# Mutating a nanobody against the sulfurtransferase TusE

The starting design was a 118-residue nanobody (VHH) that sat against a mostly helical surface of the sulfurtransferase TusE from Clostridia. Nothing was tested in the laboratory: all structures and effects on binding were computed.

Target sequence: MLPPVEQREAIKAKAEQRGINLTEDHWRLIEVSYAYYQKHQTICTLRKLIKLSGLEKKRIYQLFPGNPIGEISQITGLPMPKEC

Starting nanobody: QVQLVESGGGLVQAGGSLRLSCAASRSTFGILLWGWYRQAPGKQRELVADIWDNGVTDYADSVKGRFTIARDNAKNTAYLQMNSLKPEDTAVYYCNAFLRGPLGNALWGQGTQVTVSS

Predicted starting complex, target first:
Amino acid sequence: MLPPVEQREAIKAKAEQRGINLTEDHWRLIEVSYAYYQKHQTICTLRKLIKLSGLEKKRIYQLFPGNPIGEISQITGLPMPKEC
Amino acid sequence: QVQLVESGGGLVQAGGSLRLSCAASRSTFGILLWGWYRQAPGKQRELVADIWDNGVTDYADSVKGRFTIARDNAKNTAYLQMNSLKPEDTAVYYCNAFLRGPLGNALWGQGTQVTVSS
Repeated sequence: MLPPVEQREAIKAKAEQRGINLTEDHWRLIEVSYAYYQKHQTICTLRKLIKLSGLEKKRIYQLFPGNPIGEISQITGLPMPKEC
Repeated sequence: QVQLVESGGGLVQAGGSLRLSCAASRSTFGILLWGWYRQAPGKQRELVADIWDNGVTDYADSVKGRFTIARDNAKNTAYLQMNSLKPEDTAVYYCNAFLRGPLGNALWGQGTQVTVSS
């Protein structure tokens, strides 16, 4: 497993390839998603992300337009649930 | 370097109470998520309770109503208040913390024994 510093740099690079410059609010969402996955072995839903991050839905969509959970999955490598 | 130190375990009679503590050394980053886990002999480690930095909590069904997790951010400490203890609660209890900042900063304590006698 790569060290955390290299993992963070990889996430930043993938986000930049997708046109996203990571801010503190982006990292808040990423860290919550990562911790949630470590605990539950599934990426958190949008409803959980709102509750655990403390960020409003509108803000989350501003940070990750379109499909926030999908964007977070893409830049972090955290797997999406296959079915419902 | 951050370390977690558990305390407060011991022997207690059924129906009694214990309060576990877990302190993080030298942490200036803050703790995103505190967790308490337990492992009885011959069993898998299981989540008992966790608490996020915004106060959101979760509990295993087997401890709901009896255990309470809390955190004191100023002291970088988490607590597990265990009331109405049962012999089935006998286990080694571990604290776990996810640090804020770089991904992968999860830490585990060494564990503290809790023994509940009938």

Residues are numbered sequentially along each chain, not by an antibody scheme. The nanobody's CDR2 lay against target Arg28, Val32, Ala35, Tyr36, Lys51 and Leu52, and paired with Lys39, which the framework also touched. CDR1 met target Glu31, while CDR3 reached Glu31, Tyr34, Ala35 and Gln38. Each trial mutated the baseline, meaning the best nanobody so far, and was compared with it.

## 1. Leu33→Asn

Leu33, in CDR1, only grazed target Ala35. Replacing it with asparagine was predicted to be helpful, and the variant became the baseline.

Asn33 lay against target Lys39 and hydrogen-bonded to it. An amide oxygen can accept a hydrogen bond from lysine, which leucine cannot, and this probably explained the gain. CDR3 contacts also shifted, reaching target Met1 and Arg8.

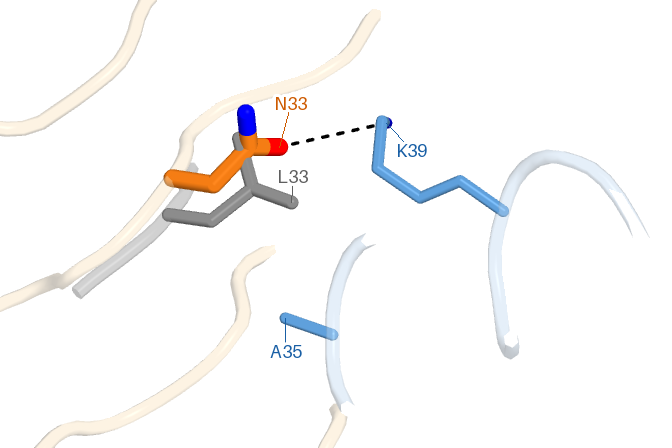
Leu33→Asn beside target Ala35 and Lys39, with the old side chain gray, the new one orange and target residues blue. Each close-up shows one of several predicted models, with close polar atoms joined by dashes; the text goes by what most predictions agree on, which may be fewer bonds.

## 2. Phe98→Trp + Gly104→Val

In CDR3, Phe98 rested on target Met1, Ala35, Gln38 and Lys39, while Gly104 brushed Met1. The pair was predicted to be very harmful and was discarded.

The variant could not be placed reliably on the target. Both mutations added bulk, and valine restricts the backbone more than glycine, but neither could be blamed individually.

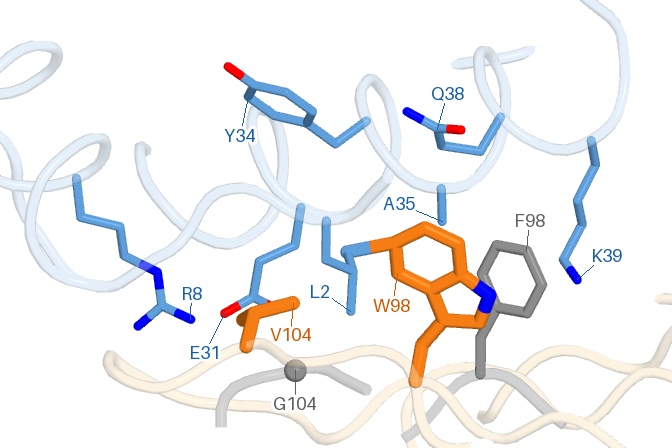
Phe98→Trp + Gly104→Val, with target residues including Tyr34, Ala35, Gln38 and Lys39.

## 3. Leu32→His

Leu32 of CDR1 leaned on target Glu31. Histidine here was predicted to be severely harmful, so leucine stayed.

No dependable binding pose emerged. A flat, polar ring may have fitted poorly where leucine had made nonpolar contact, although there were no new contacts to test that idea against.

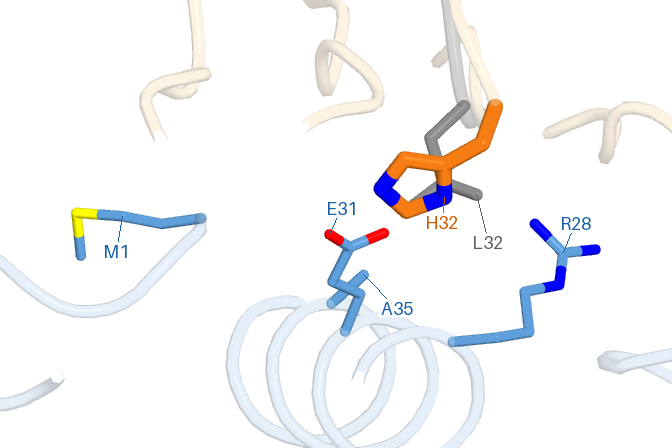
Leu32→His near target Arg28, Glu31 and Ala35.

## 4. Trp52→Arg

Trp52, in CDR2, covered target Ala35, Tyr36 and Leu52. The prediction for arginine was strongly harmful, and the baseline was kept.

The complex had no well-defined arrangement. Arginine presumably could not replace a broad aromatic surface on this hydrophobic patch, and it brought positive charge near target Lys39.

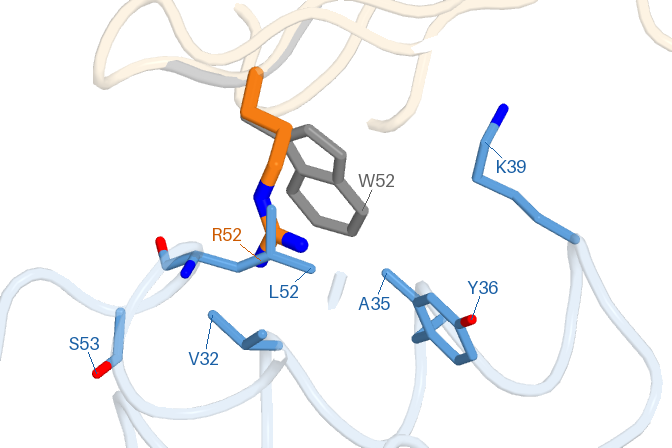
Trp52→Arg laid onto the baseline pose, with target residues including Ala35, Tyr36 and Leu52.

## 5. Pro102→Ser

The backbone of Pro102, in CDR3, hydrogen-bonded to target Arg8. Serine was predicted to be helpful and joined Asn33 in the baseline.

Ser102 itself scarcely met target Glu31, but its neighbors rearranged. The Gly101 backbone gained a hydrogen bond to Glu31, and Leu103 settled against target Gln7 and Trp27. Nanobody Arg100 lost its salt bridge to Glu31, and Phe98 and Ala106 left target Met1. Removing the proline ring probably let the loop find a better fit.

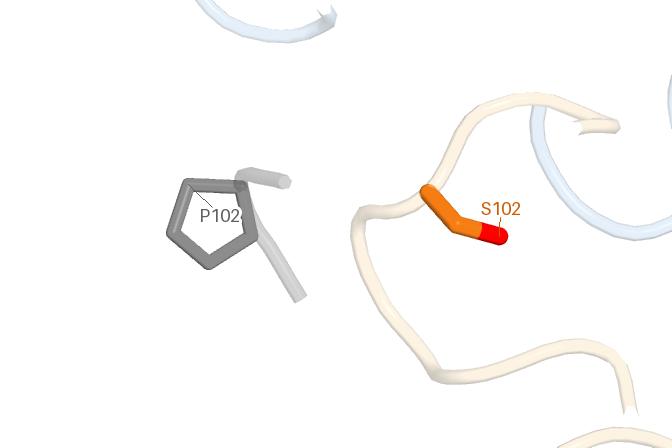
Pro102→Ser, with the previous nanobody laid onto the new pose and no target residue near enough to draw.

## 6. Leu103→Trp + Gly104→Asn

Leu103 of CDR3 nestled among target Gln7, Arg8, Trp27, Glu31 and Tyr34, with a backbone hydrogen bond to Glu31. Gly104 lightly touched target Tyr34, Ala35 and Gln38. Together the mutations were predicted to be harmful, and neither was retained.

Trp103 reached target Ile30 but gave up its Gln7 contact and the backbone bond. Asn104 met target Met1 and Tyr34 and hydrogen-bonded to Gln7, while nanobody Arg100 regained its salt bridge. These additions may not have compensated for disturbing the loop's fit.

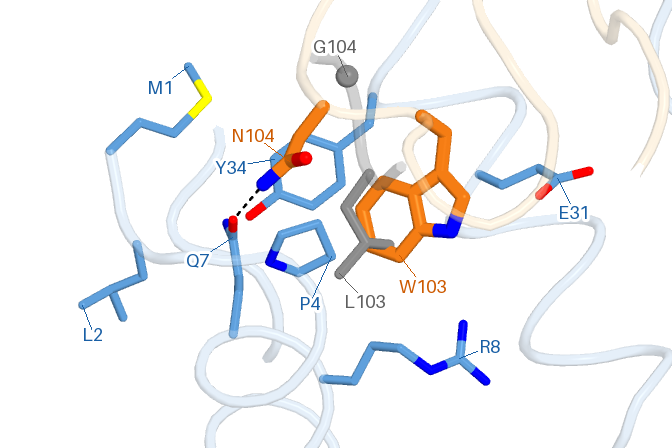
Leu103→Trp + Gly104→Asn, with target residues including Gln7, Arg8, Glu31 and Tyr34.

## 7. Asn54→Asp

In CDR2, Asn54 hydrogen-bonded to the backbone of target Lys51 and Leu52. Aspartate, though similar in shape, was predicted to be highly harmful and was rejected.

No trustworthy pose was obtained. These target residues end a helix, where backbone carbonyl oxygens are typically exposed. Asparagine can donate hydrogen bonds to such oxygens, whereas aspartate would probably be repelled.

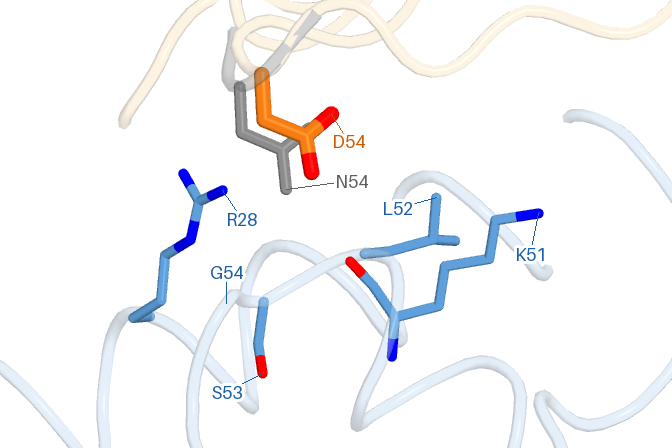
Asn54→Asp near target Lys51, Leu52, Ser53 and Gly54.

## 8. Phe98→His

Phe98 now lay across target Ala35, Gln38 and Lys39. Histidine was predicted to be harmless, but with no clear gain the baseline stood.

His98 kept the contacts with Ala35 and Gln38 and lost the one with Lys39. A smaller, more polar ring apparently covered enough of this surface.

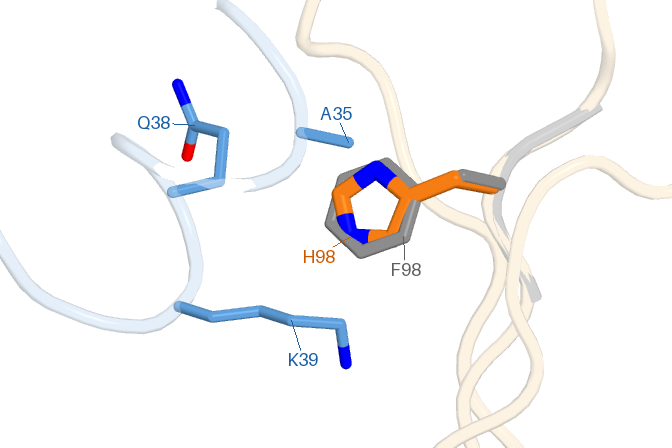
Phe98→His beside target Ala35, Gln38 and Lys39.

## 9. Asn96→Asp

Asn96, at the base of CDR3, made only glancing contact with target Lys39. Aspartate was predicted to be neutral and was not adopted.

Asp96 formed a salt bridge with Lys39, while nanobody Leu103 lost its backbone bond to target Glu31. The two effects may have canceled, or the lysine, already paired with nanobody Asp50, may have had little to gain from another acid.

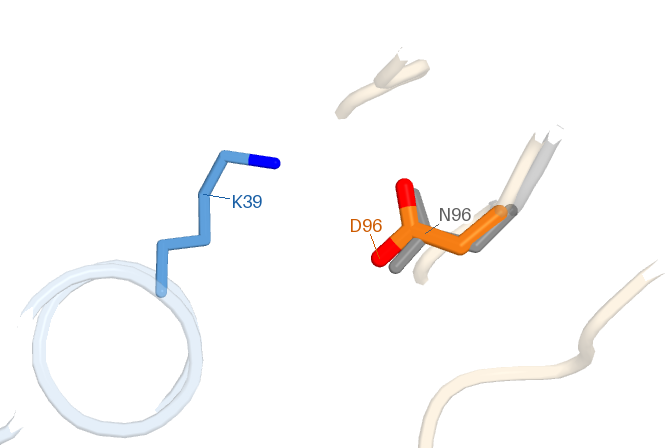
Asn96→Asp beside target Lys39.

## 10. Asn96→Ser

The same asparagine, at the fringe of target Lys39, was shortened to serine. Predicted binding was essentially unchanged, and Asn96 remained.

Ser96 had no consistent contact with the target. Nanobody Trp52 picked up target Tyr36, and the Leu103 backbone bond was again lost. With aspartate and serine both tolerated, position 96 seemed to contribute little.

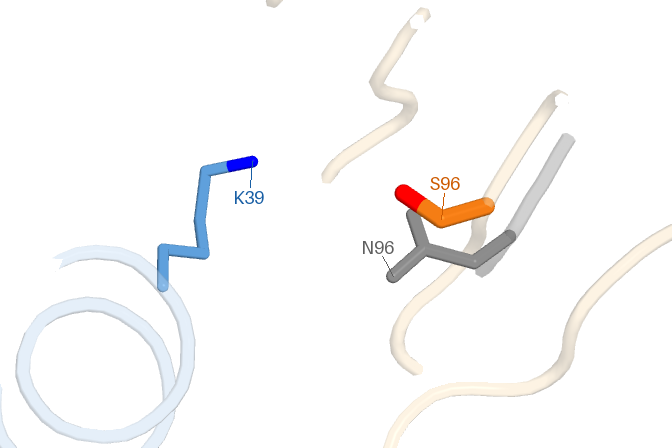
Asn96→Ser near target Lys39.

## 11. Asn33→Leu

Asn33, which lay against target Lys39 and hydrogen-bonded to it, was returned to leucine. This was predicted to be harmful, so asparagine was kept.

Leu33 still touched the lysine but could not hydrogen-bond to it, and nanobody Leu103 lost its hold on target Glu31. The result agreed with trial 1 and suggested that the polar interaction still mattered after CDR3 had rearranged.

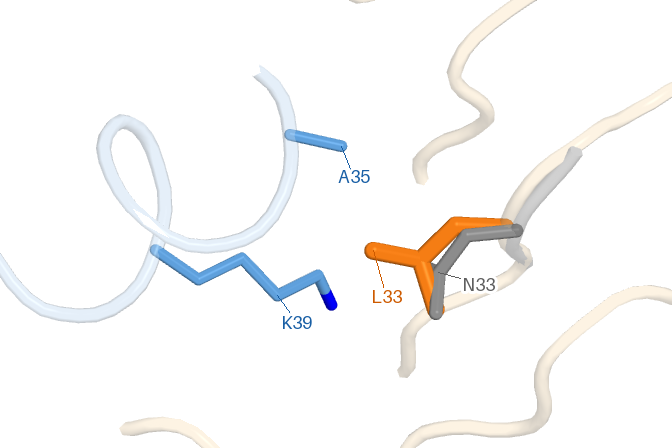
Asn33→Leu beside target Ala35 and Lys39.

## 12. Phe98→Leu + Gly101→Pro

Within CDR3, Phe98 contacted target Ala35, Gln38 and Lys39, and the Gly101 backbone hydrogen-bonded to target Arg8 and Glu31. The combination was predicted to be very harmful and was dropped.

Leu98 lost Gln38, and Pro101 merely rested on Arg8, without the hydrogen bonds. Nanobody Leu103 also lost target Trp27 and its backbone bond to Glu31. Proline lacks a backbone NH and constrains a loop, making it a plausible cause, but it was not tested alone.

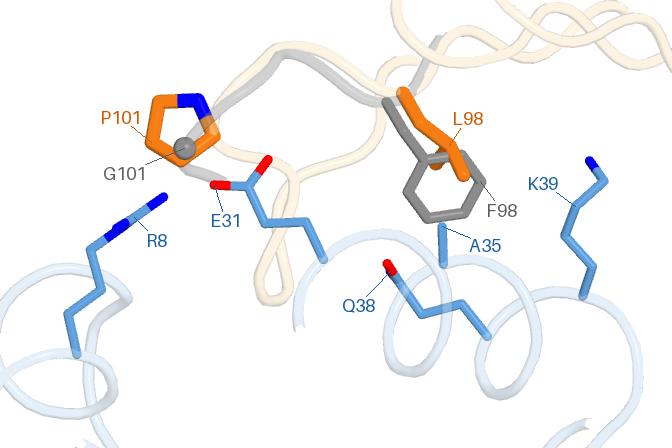
Phe98→Leu + Gly101→Pro, with target Arg8, Glu31, Ala35, Gln38 and Lys39.

## 13. Phe98→Met

Phe98, lying over target Ala35, Gln38 and Lys39, was next exchanged for methionine alone. The mutation was predicted to be harmless, though no better, and phenylalanine stayed.

Met98 preserved the same contacts. Taken with the histidine result, this suggested that the site accepted medium-to-large side chains and did not require an aromatic ring.

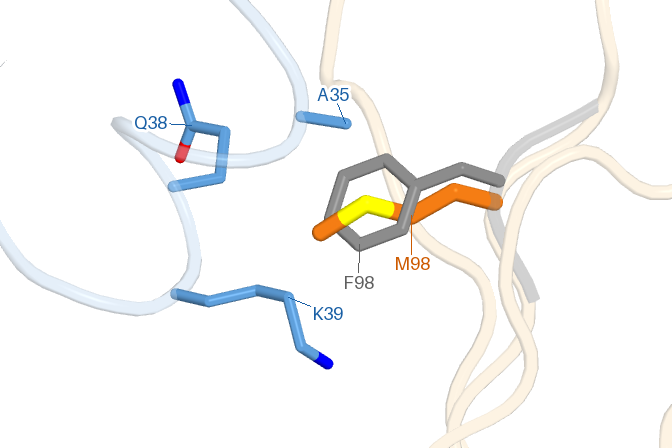
Phe98→Met beside target Ala35, Gln38 and Lys39.

## 14. Leu32→Val + Asp50→Met

Leu32 in CDR1 touched target Glu31 and Val32, and Asp50 in CDR2 formed a salt bridge with target Lys39. A strongly harmful effect was predicted, and the baseline was unchanged.

The new valine met target Glu31 and Ala35, while Met50 lay against Lys39 and His40 with no charge to offer. The hydrogen bonds from nanobody Tyr37 to Lys39 and from Gly101 to Glu31 disappeared, and nanobody Asp53 came close to the like-charged Glu31. Stripping polar partners from the lysine was probably costly, although the valine may have contributed.

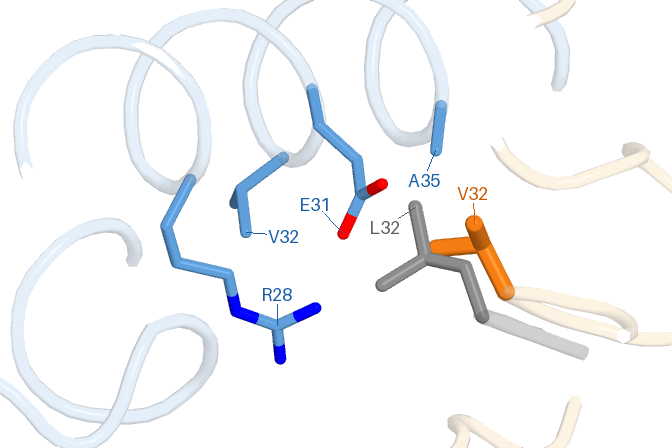
The Leu32→Val mutation near target Arg28, Glu31, Val32 and Ala35.

## 15. Asn33→Met

Methionine replaced Asn33, the CDR1 hydrogen-bond partner of target Lys39. It was predicted to be harmful and was set aside.

Like leucine, Met33 touched the lysine without hydrogen-bonding to it. Nonpolar contact alone thus appeared to be a poor substitute for the amide.

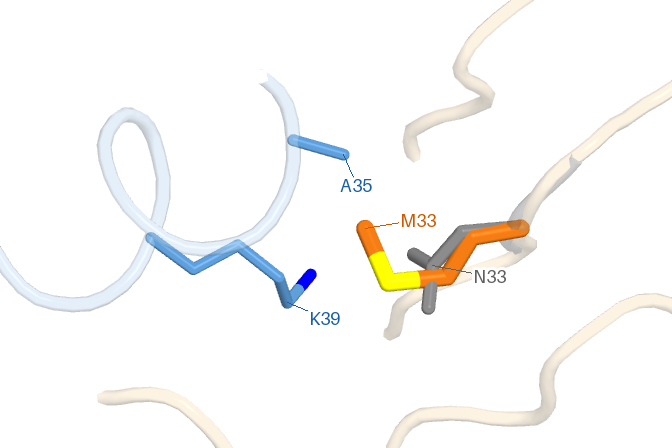
Asn33→Met beside target Ala35 and Lys39.

## 16. Arg100→Leu + Ala106→Pro

In CDR3, Arg100 sat near the positively charged target Arg28, having lost its salt bridge in trial 5. Ala106 had no stable target contact. The two mutations together were predicted to be helpful, and both entered the baseline.

Leu100 only skimmed target Glu31, and Pro106 stayed clear of the target, so new contacts did not explain the gain. Relief of charge repulsion, stiffening of the loop, or both may have been responsible.

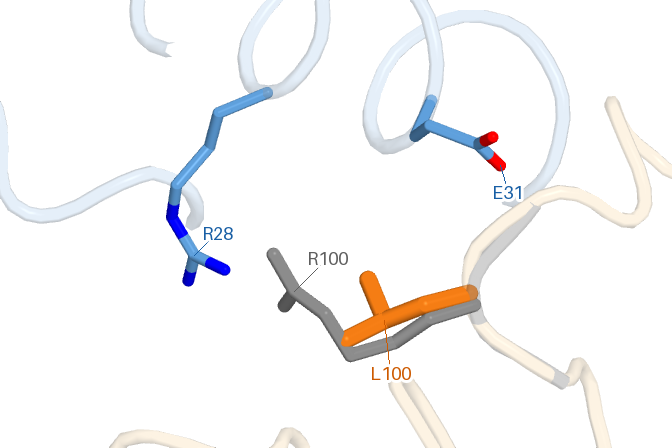
The Arg100→Leu mutation near target Arg28 and Glu31.

## The final design and what the target favors

The best design carried Leu33→Asn + Arg100→Leu + Pro102→Ser + Ala106→Pro. It was predicted to bind far better than the starting nanobody, with a confidently modeled interface.

Final nanobody: QVQLVESGGGLVQAGGSLRLSCAASRSTFGILNWGWYRQAPGKQRELVADIWDNGVTDYADSVKGRFTIARDNAKNTAYLQMNSLKPEDTAVYYCNAFLLGSLGNPLWGQGTQVTVSS

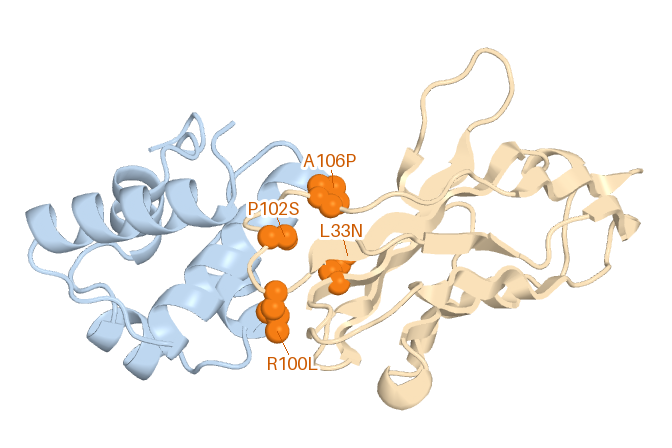
The final complex, with the target pale blue, the nanobody pale orange and the mutated side chains as orange spheres.

The predictions favored polar partners around target Lys39: hydrogen bonds from nanobody Asn33 and Tyr37 and a salt bridge from Asp50, with Leu47 packed alongside. The hydrophobic patch at target Val32, Ala35 and Leu52 suited the large aromatic Trp52, and the adjacent helix end suited a neutral hydrogen-bond donor, Asn54, flanked by Val56. Nanobody Leu32 supplied aliphatic contact with target Glu31 and Val32, and Asp53 countered target Arg28.

In CDR3, the favored arrangement had serine at 102, the Gly101 and Leu103 backbones bonded to target Glu31, and the Leu103 side chain among target Gln7, Arg8, Trp27 and Tyr34. Nanobody position 98 accepted phenylalanine, histidine or methionine, and position 96 was similarly permissive.

The predictions argued against histidine at nanobody position 32, leucine or methionine at 33, arginine at 52 and aspartate at 54. Evidence from paired mutations was less certain, but it cautioned against removing the acid at 50, placing proline at 101, enlarging 103 or 104, and leaving an unpaired positive charge near target Arg28.